User: The target is an HTH cro/C1-type domain-containing protein from Parapedobacter.

Target sequence: MAKITRLSLFIINRAKFRRLVKGWSAERVSLEMKLSRGYVAMMERGYLSTQYNTHEYPNLAKALDWTVADLLPPADWDLGDGTKVEKKVLSLANPEDMRLVLEGMIEDGYFDEPKSLLETVKHLYIDREGKEMERQVLERVLEELVKEDKLQKKEGYLKK

Starting minibinder: MSEESIQEILNIAGVIPEKRGTPEYRRNRRRVLRMIAAGESYQRVMSFAIRVAKAASREVAAQ

Folding the sequences together gives this model.
Amino acid sequence: MAKITRLSLFIINRAKFRRLVKGWSAERVSLEMKLSRGYVAMMERGYLSTQYNTHEYPNLAKALDWTVADLLPPADWDLGDGTKVEKKVLSLANPEDMRLVLEGMIEDGYFDEPKSLLETVKHLYIDREGKEMERQVLERVLEELVKEDKLQKKEGYLKK
Amino acid sequence: MSEESIQEILNIAGVIPEKRGTPEYRRNRRRVLRMIAAGESYQRVMSFAIRVAKAASREVAAQ
Repeated sequence: MAKITRLSLFIINRAKFRRLVKGWSAERVSLEMKLSRGYVAMMERGYLSTQYNTHEYPNLAKALDWTVADLLPPADWDLGDGTKVEKKVLSLANPEDMRLVLEGMIEDGYFDEPKSLLETVKHLYIDREGKEMERQVLERVLEELVKEDKLQKKEGYLKK
Repeated sequence: MSEESIQEILNIAGVIPEKRGTPEYRRNRRRVLRMIAAGESYQRVMSFAIRVAKAASREVAAQ
């Protein structure tokens, strides 16, 4: 299991959260940073000790349509003592992480207009083969949000 | 505190080659190094670096 600092892990998860909320692929963010197509995907692999270079934080924030302040944690957030922790990257196969992203999408206005399940699956880049778990988690968490009155379930077509 | 952690803190505080020669660079570098010399914890020194980074970021965004 790869290990990195708490700050580095926060930045990776913060960037992944933002790009998923906006519906941006790791590849798109890499290209917006003017780096190789695989750059962001490499940072997001939990078994690799890769992390964003602090010199790249302004470039990363700009690619995410954020400021560096948006990317950084609260100043009083528990940063530990600088020792490394397990690199647990945000995963849409994890219901808690899926819920976080969906709540972010609600706040971002994604659901201000009705969205089909297929549209949401494509927005999160889980429409491809091998993402069956993530799609199941998506459906589960969407149903939970409807039950909690944070979303309402509508057909993908508008009634005239 | 490791040299790696010190460099990470300095980078966050805007103590980077691109800003060499600015009052901000000199001020933040001096403060970080003084806090380290005084025995301040990683948490406290990095919290300072984050605070100044956020302040600088907000100032740029407001323009």

Advisor: All structures and binding effects here are computed predictions, not measurements.

User: Determine whether binding rises after E8->W + M46->V.

Advisor: No, predicted binding falls sharply. In the starting template, binder E8 hydrogen-bonds to target T5, and both E8 and M46 rest against target L7, with M46 also reaching L79. The variant has no reliable pose. Tryptophan may be too bulky or valine too short.

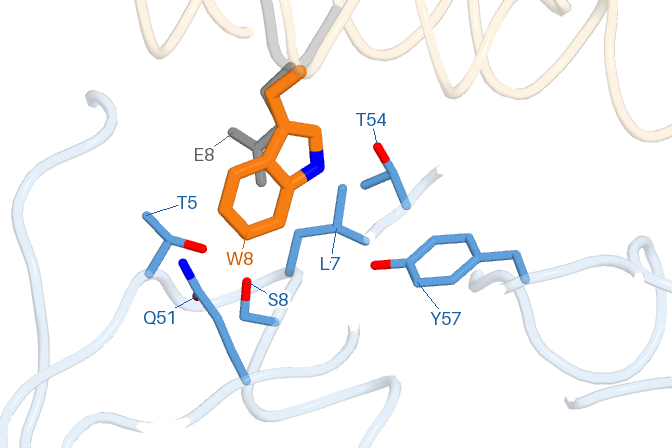
E8->W near target T5 and L7, with the old side chain gray, the new one orange and target residues blue. These views use one predicted model apiece and draw its polar contacts as dashes; the description keeps to bonds found in a majority of the models.

User: Good or bad for binding: E4->D + S57->D?

Advisor: Neither, by prediction, so the template stays. Binder S57 hydrogen-bonds to the backbone of target V68 and A69, whereas D57 bonds to T67, perhaps an even trade. Binder position 4 loses only a marginal contact with target K84.

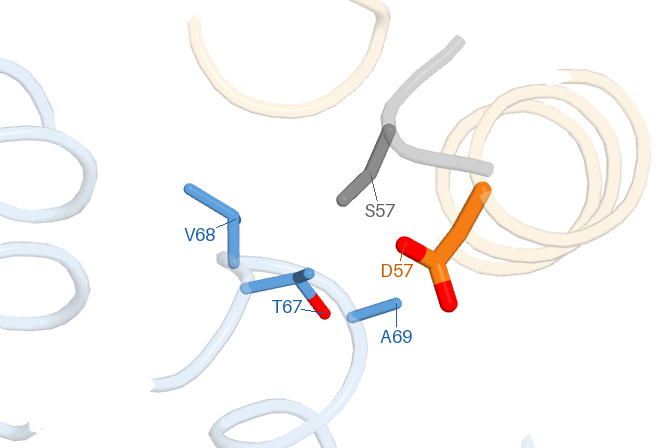
S57->D beside target T67, V68 and A69.

User: Does N11->A + K54->L sacrifice binding strength?

Advisor: No, predicted strength is preserved, though neither substitution is adopted. Binder A11 still touches target T54, without asparagine's hydrogen bond. Binder L54 keeps lysine's packing against target A69 and L72 but loses its backbone bonds to L72 and P73. These bonds appear dispensable while the packing remains.

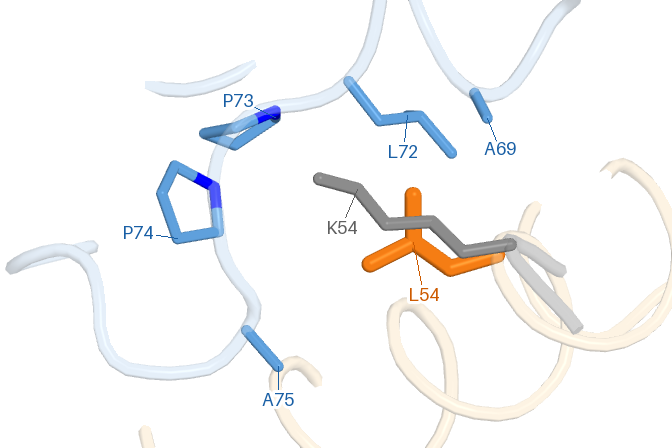
K54->L beside target A69, L72 and P73.

User: I'm tempted to drop Q43->H + M46->L from the panel. Would that mean missing a better binder?

Advisor: No, drop it; predicted binding declines steeply, with no dependable pose. Binder Q43 hydrogen-bonds to the backbone of target W77 and L79, a geometry histidine may not match. Branched leucine may also fit between target L7 and L79 less well than flexible methionine.

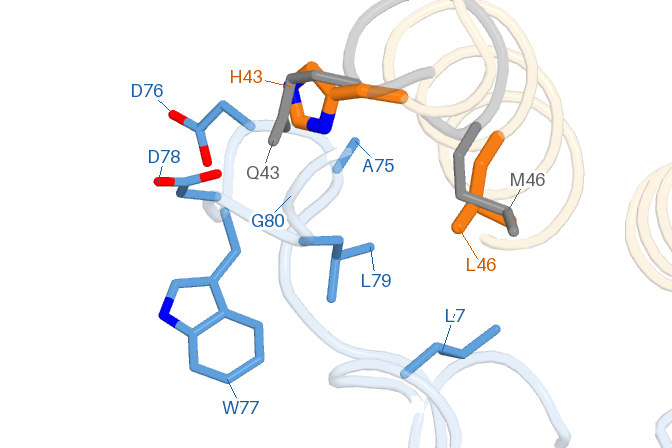
Q43->H + M46->L near target L7, W77 and L79.

User: Determine whether binding rises after I12->H + Y42->N.

Advisor: No, it is predicted to plunge, and the placement becomes uncertain. Binder I12 nestles against target L7, T54 and Y57, while Y42 lies along L79, D81 and G82. One substitution puts a polar ring in a largely nonpolar patch and the other removes a broad aromatic face; either could be responsible.

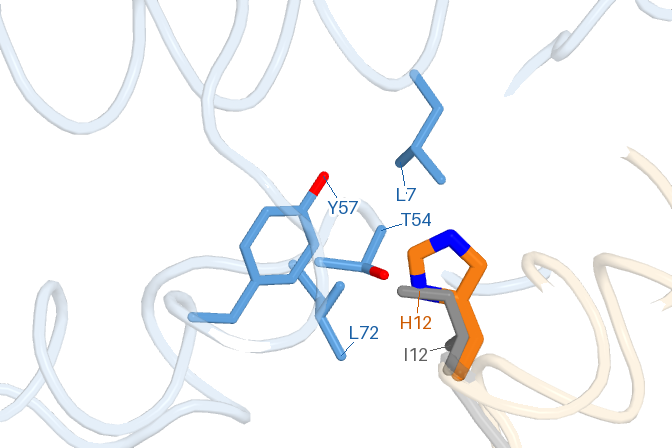
I12->H near target L7, T54 and Y57, with the variant overlaid on the template's pose.

User: Good or bad for binding: E4->M + A53->Y?

Advisor: Bad, by a wide predicted margin. Binder M4 only grazes target K84, as E4 does. Binder Y53 presses against target V68 and L72, where alanine just brushes L72, but binder R51 loses target A75. The added contacts don't explain the decline, though the large ring may unsettle helix 3.

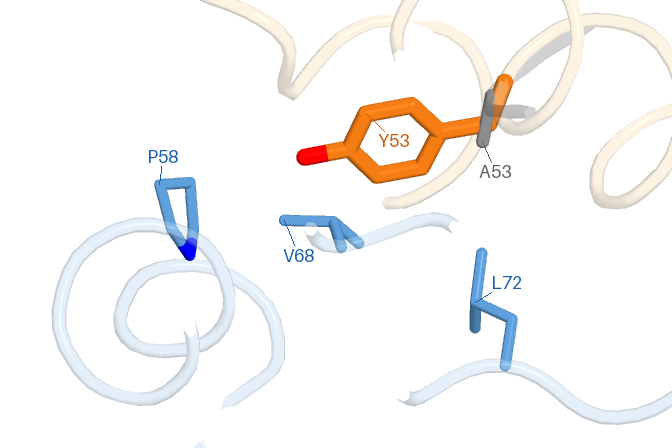
A53->Y beside target P58, V68 and L72.

User: Does I16->R + Y42->P sacrifice binding strength?

Advisor: Yes, much of the predicted strength is lost. Binder R16, in a loop, gains contact with target P58, but P42 gives up tyrosine's contacts with target L79, D81 and G82. Binder I12 also slips off target L7 and Y57. Losing the ring is a plausible cause, and proline may distort helix 3.

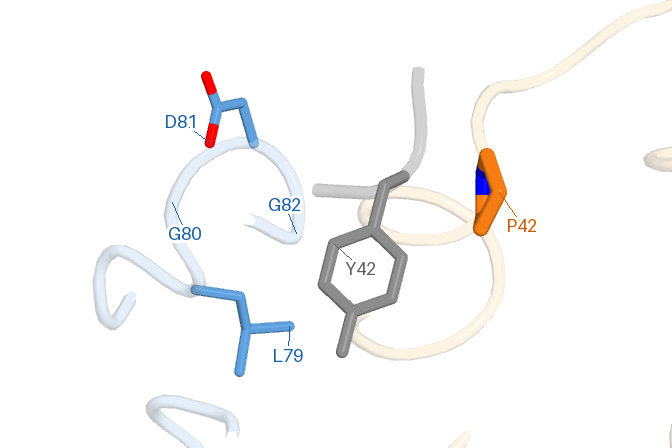
Y42->P near target L79, D81 and G82.

User: Would dropping E4->A + E8->Y mean missing a better binder?

Advisor: No, drop it; it is expected to bind far worse and finds no convincing pose. Binder E4 hardly touches the target, so suspicion falls on replacing E8 beside target T5 and L7. Both aromatics tried there accompany large losses, suggesting limited room.

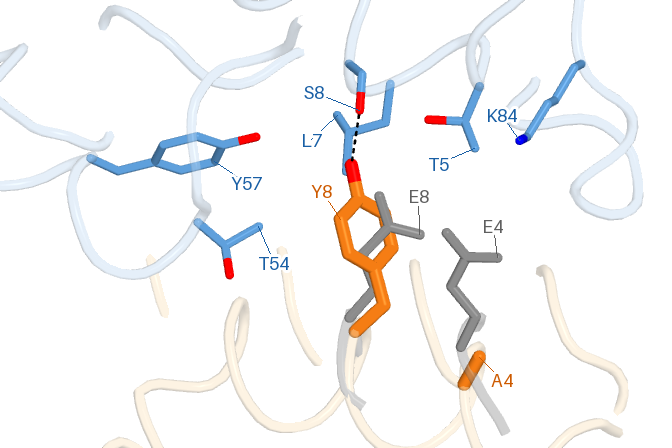
E4->A + E8->Y near target T5, L7 and K84.

User: Determine whether binding rises after Q43->W + K54->M.

Advisor: No, computed binding falls steeply, leaving the pose unresolved. Tryptophan probably cannot reproduce binder Q43's bonds to the backbone of target W77 and L79. Methionine at binder position 54 seems the lesser suspect, since leucine is tolerated there.

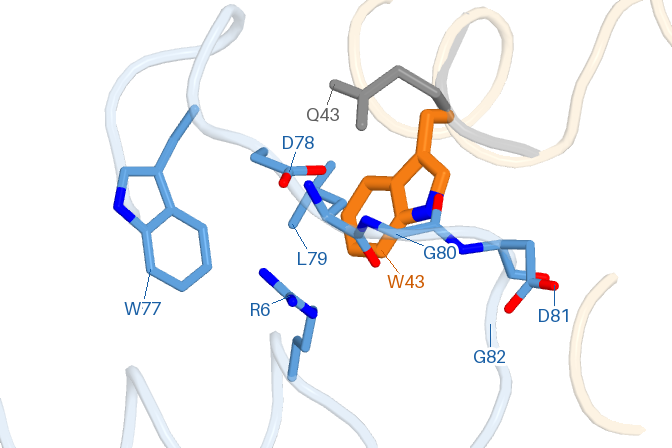
Q43->W near target W77 and L79, with the variant superimposed on the template's pose.

User: Good or bad for binding: N11->Y + Q43->W?

Advisor: Very bad, according to the prediction, again without a trustworthy pose. The recurrence of binder W43 strengthens the case against it, although Y11 also replaces a small hydrogen-bonding partner of target T54 with a bulky ring.

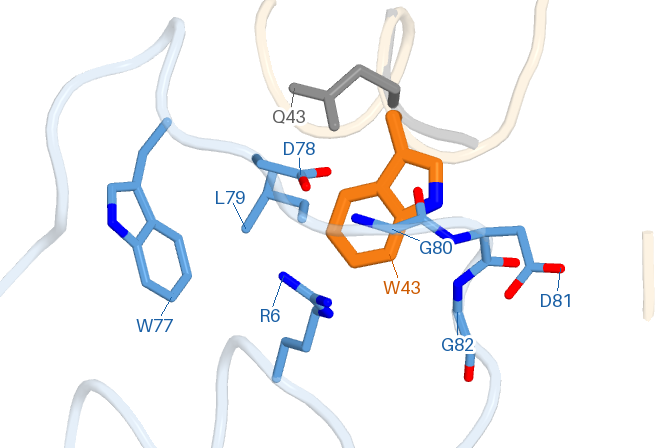
Q43->W beside target W77 through G82, with the variant placed on the template's pose.

User: Does I16->V + Q43->L sacrifice binding strength?

Advisor: Yes, predicted strength drops greatly, and no clear pose emerges. Binder I16 only skims target H55, so trimming it seems minor. Leucine is close to glutamine in size but its side chain cannot hydrogen-bond, suggesting that the target's W77 and L79 backbone needs a polar partner.

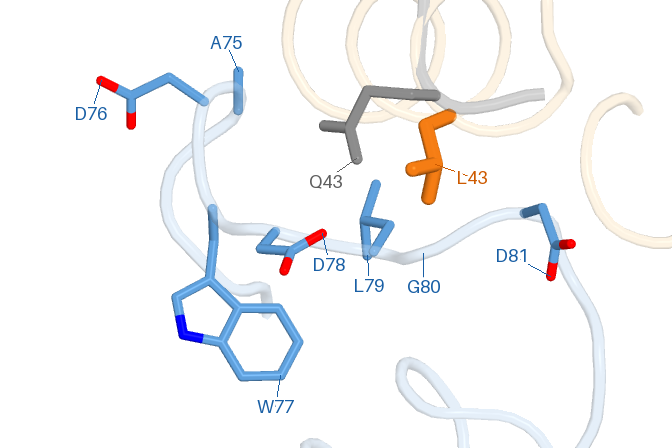
Q43->L near target W77 and L79, with the variant overlaid on the template's pose.

User: I'm tempted to drop M46->Q + S57->N. Would I miss a better binder?

Advisor: No, modelled binding is far weaker and the docking uncertain. Binder Q46 would put a polar amide between target L7 and L79, which probably prefer methionine. Binder N57 might also disturb serine's bonds to target V68 and A69, though the similarly sized aspartate is tolerated.

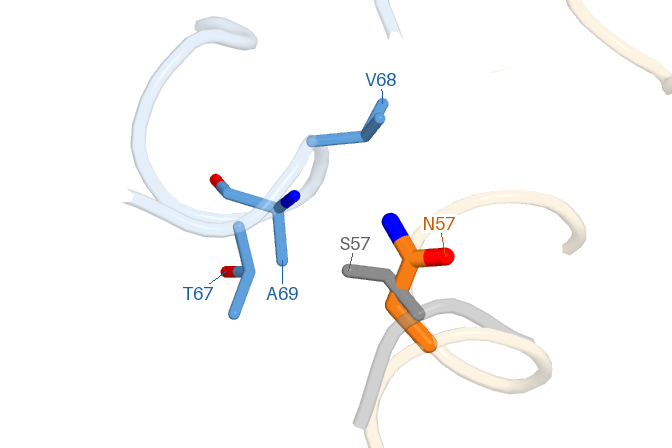
S57->N near target T67, V68 and A69, with the variant superimposed on the template's pose.

User: Determine whether binding rises after I12->V + Y42->L.

Advisor: No, it falls heavily in the prediction, with no settled pose. Both binder positions stay hydrophobic but shrink. Valine may underfill the patch at target L7 and Y57, or leucine may cover L79, D81 and G82 less well than a flat ring.

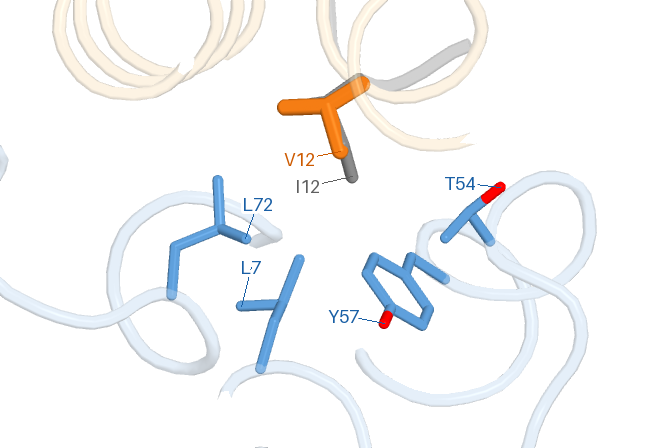
I12->V beside target L7, T54 and Y57.

User: Good or bad for binding: E3->R + I6->T?

Advisor: Good: predicted binding improves, and this variant becomes the template. Neither position makes a lasting target contact before or after. Binder E8 moves from target T5 toward T54, and N11 adds contact with T54 and H55, while I12 loses target L7. These shifts don't clearly explain the gain, which may be indirect.

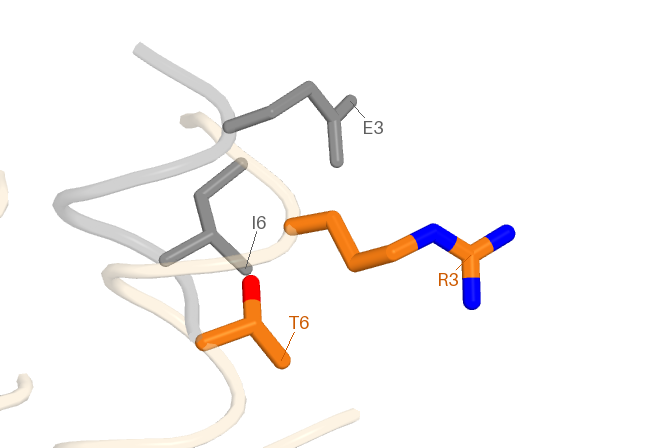
E3->R + I6->T, with no target residue close enough to show.

User: Does E24->F + S57->E sacrifice binding strength?

Advisor: No, predicted strength improves greatly, and both substitutions join the template. In the previous template, binder S57 only brushes target T67 and A69. E57 lies against T67 and V68 and hydrogen-bonds to the backbone of V68 and A69, perhaps because it reaches farther than serine or aspartate. Binder E8 and I12 also regain target T5 and L7, respectively. Binder position 24 stays off the interface, but an indirect contribution from phenylalanine remains possible.

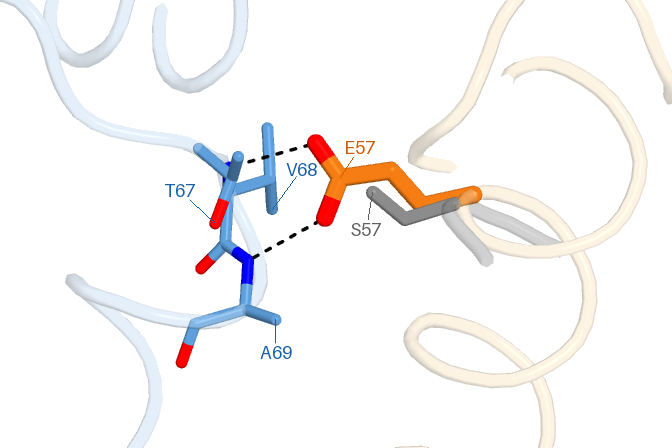
S57->E beside target T67, V68 and A69, with the old binder overlaid on the new pose.

User: If I drop T6->I + Q7->R, would I miss a better binder?

Advisor: No, it is predicted to bind about the same, so the template stands. Neither binder position engages the target before or after. Restoring I6 without a loss hints that E3->R matters more in the earlier gain, though neither is tested alone.

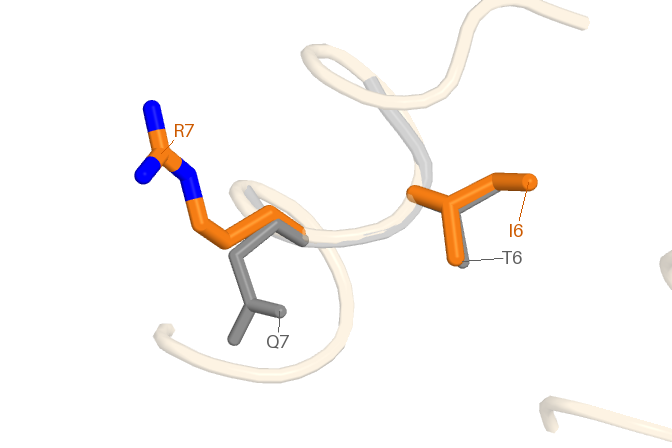
T6->I + Q7->R, with no target residue near enough to draw.

User: Determine whether binding rises after E8->K + K54->G.

Advisor: No, predicted binding falls, and the template is kept. Binder K8 loses glutamate's hydrogen bond to target T5 and only grazes nearby residues. Binder G54 loses the packing on target A69 and L72 that leucine retains, plus the bond to P73. Glycine may also loosen the helix.

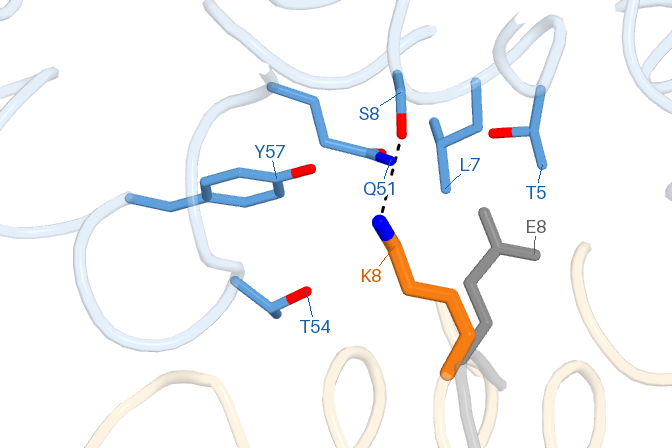
E8->K near target T5, L7 and T54.

User: Which design is best overall?

Advisor: The one carrying E3->R + I6->T + E24->F + S57->E, which has a confidently modelled interface and is predicted to bind far better than the start.

Final sequence: MSRESTQEILNIAGVIPEKRGTPFYRRNRRRVLRMIAAGESYQRVMSFAIRVAKAAEREVAAQ

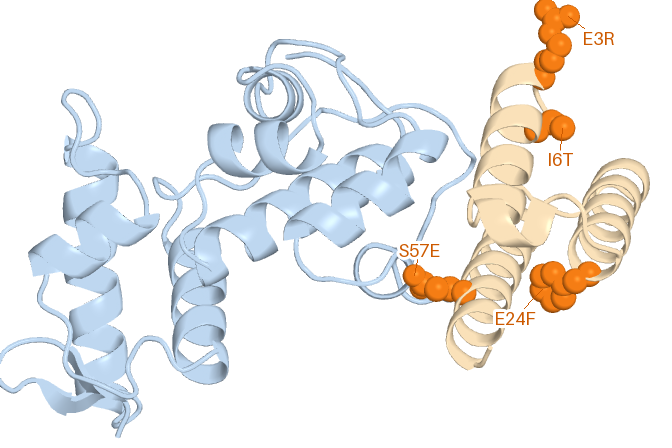
The final complex, with the target pale blue, the binder pale orange and the substituted side chains as orange spheres.

User: What does this target want from a binder?

Advisor: The predictions favor nonpolar packing combined with hydrogen bonds to the target's backbone, although paired substitutions leave individual roles inferred.

On binder helix 3, they favor aromatic Y42 along target L79, D81 and G82, and the Q43 amide at the W77 and L79 backbone. Flexible, nonpolar M46 bridges target L7 and L79. Binder position 54 seems to need enough side chain to cover target A69 and L72, as lysine or leucine does, and E57 suits the V68 and A69 backbone. Binder S47, I50 and R51, never varied, gather around target A75. On helix 1, the predictions favor E8 at target T5 and I12 against target L7 and Y57.

They argue against aromatics or lysine at binder position 8, a large ring at 53, glycine at 54, and replacing I12, Y42, Q43 or M46, even conservatively.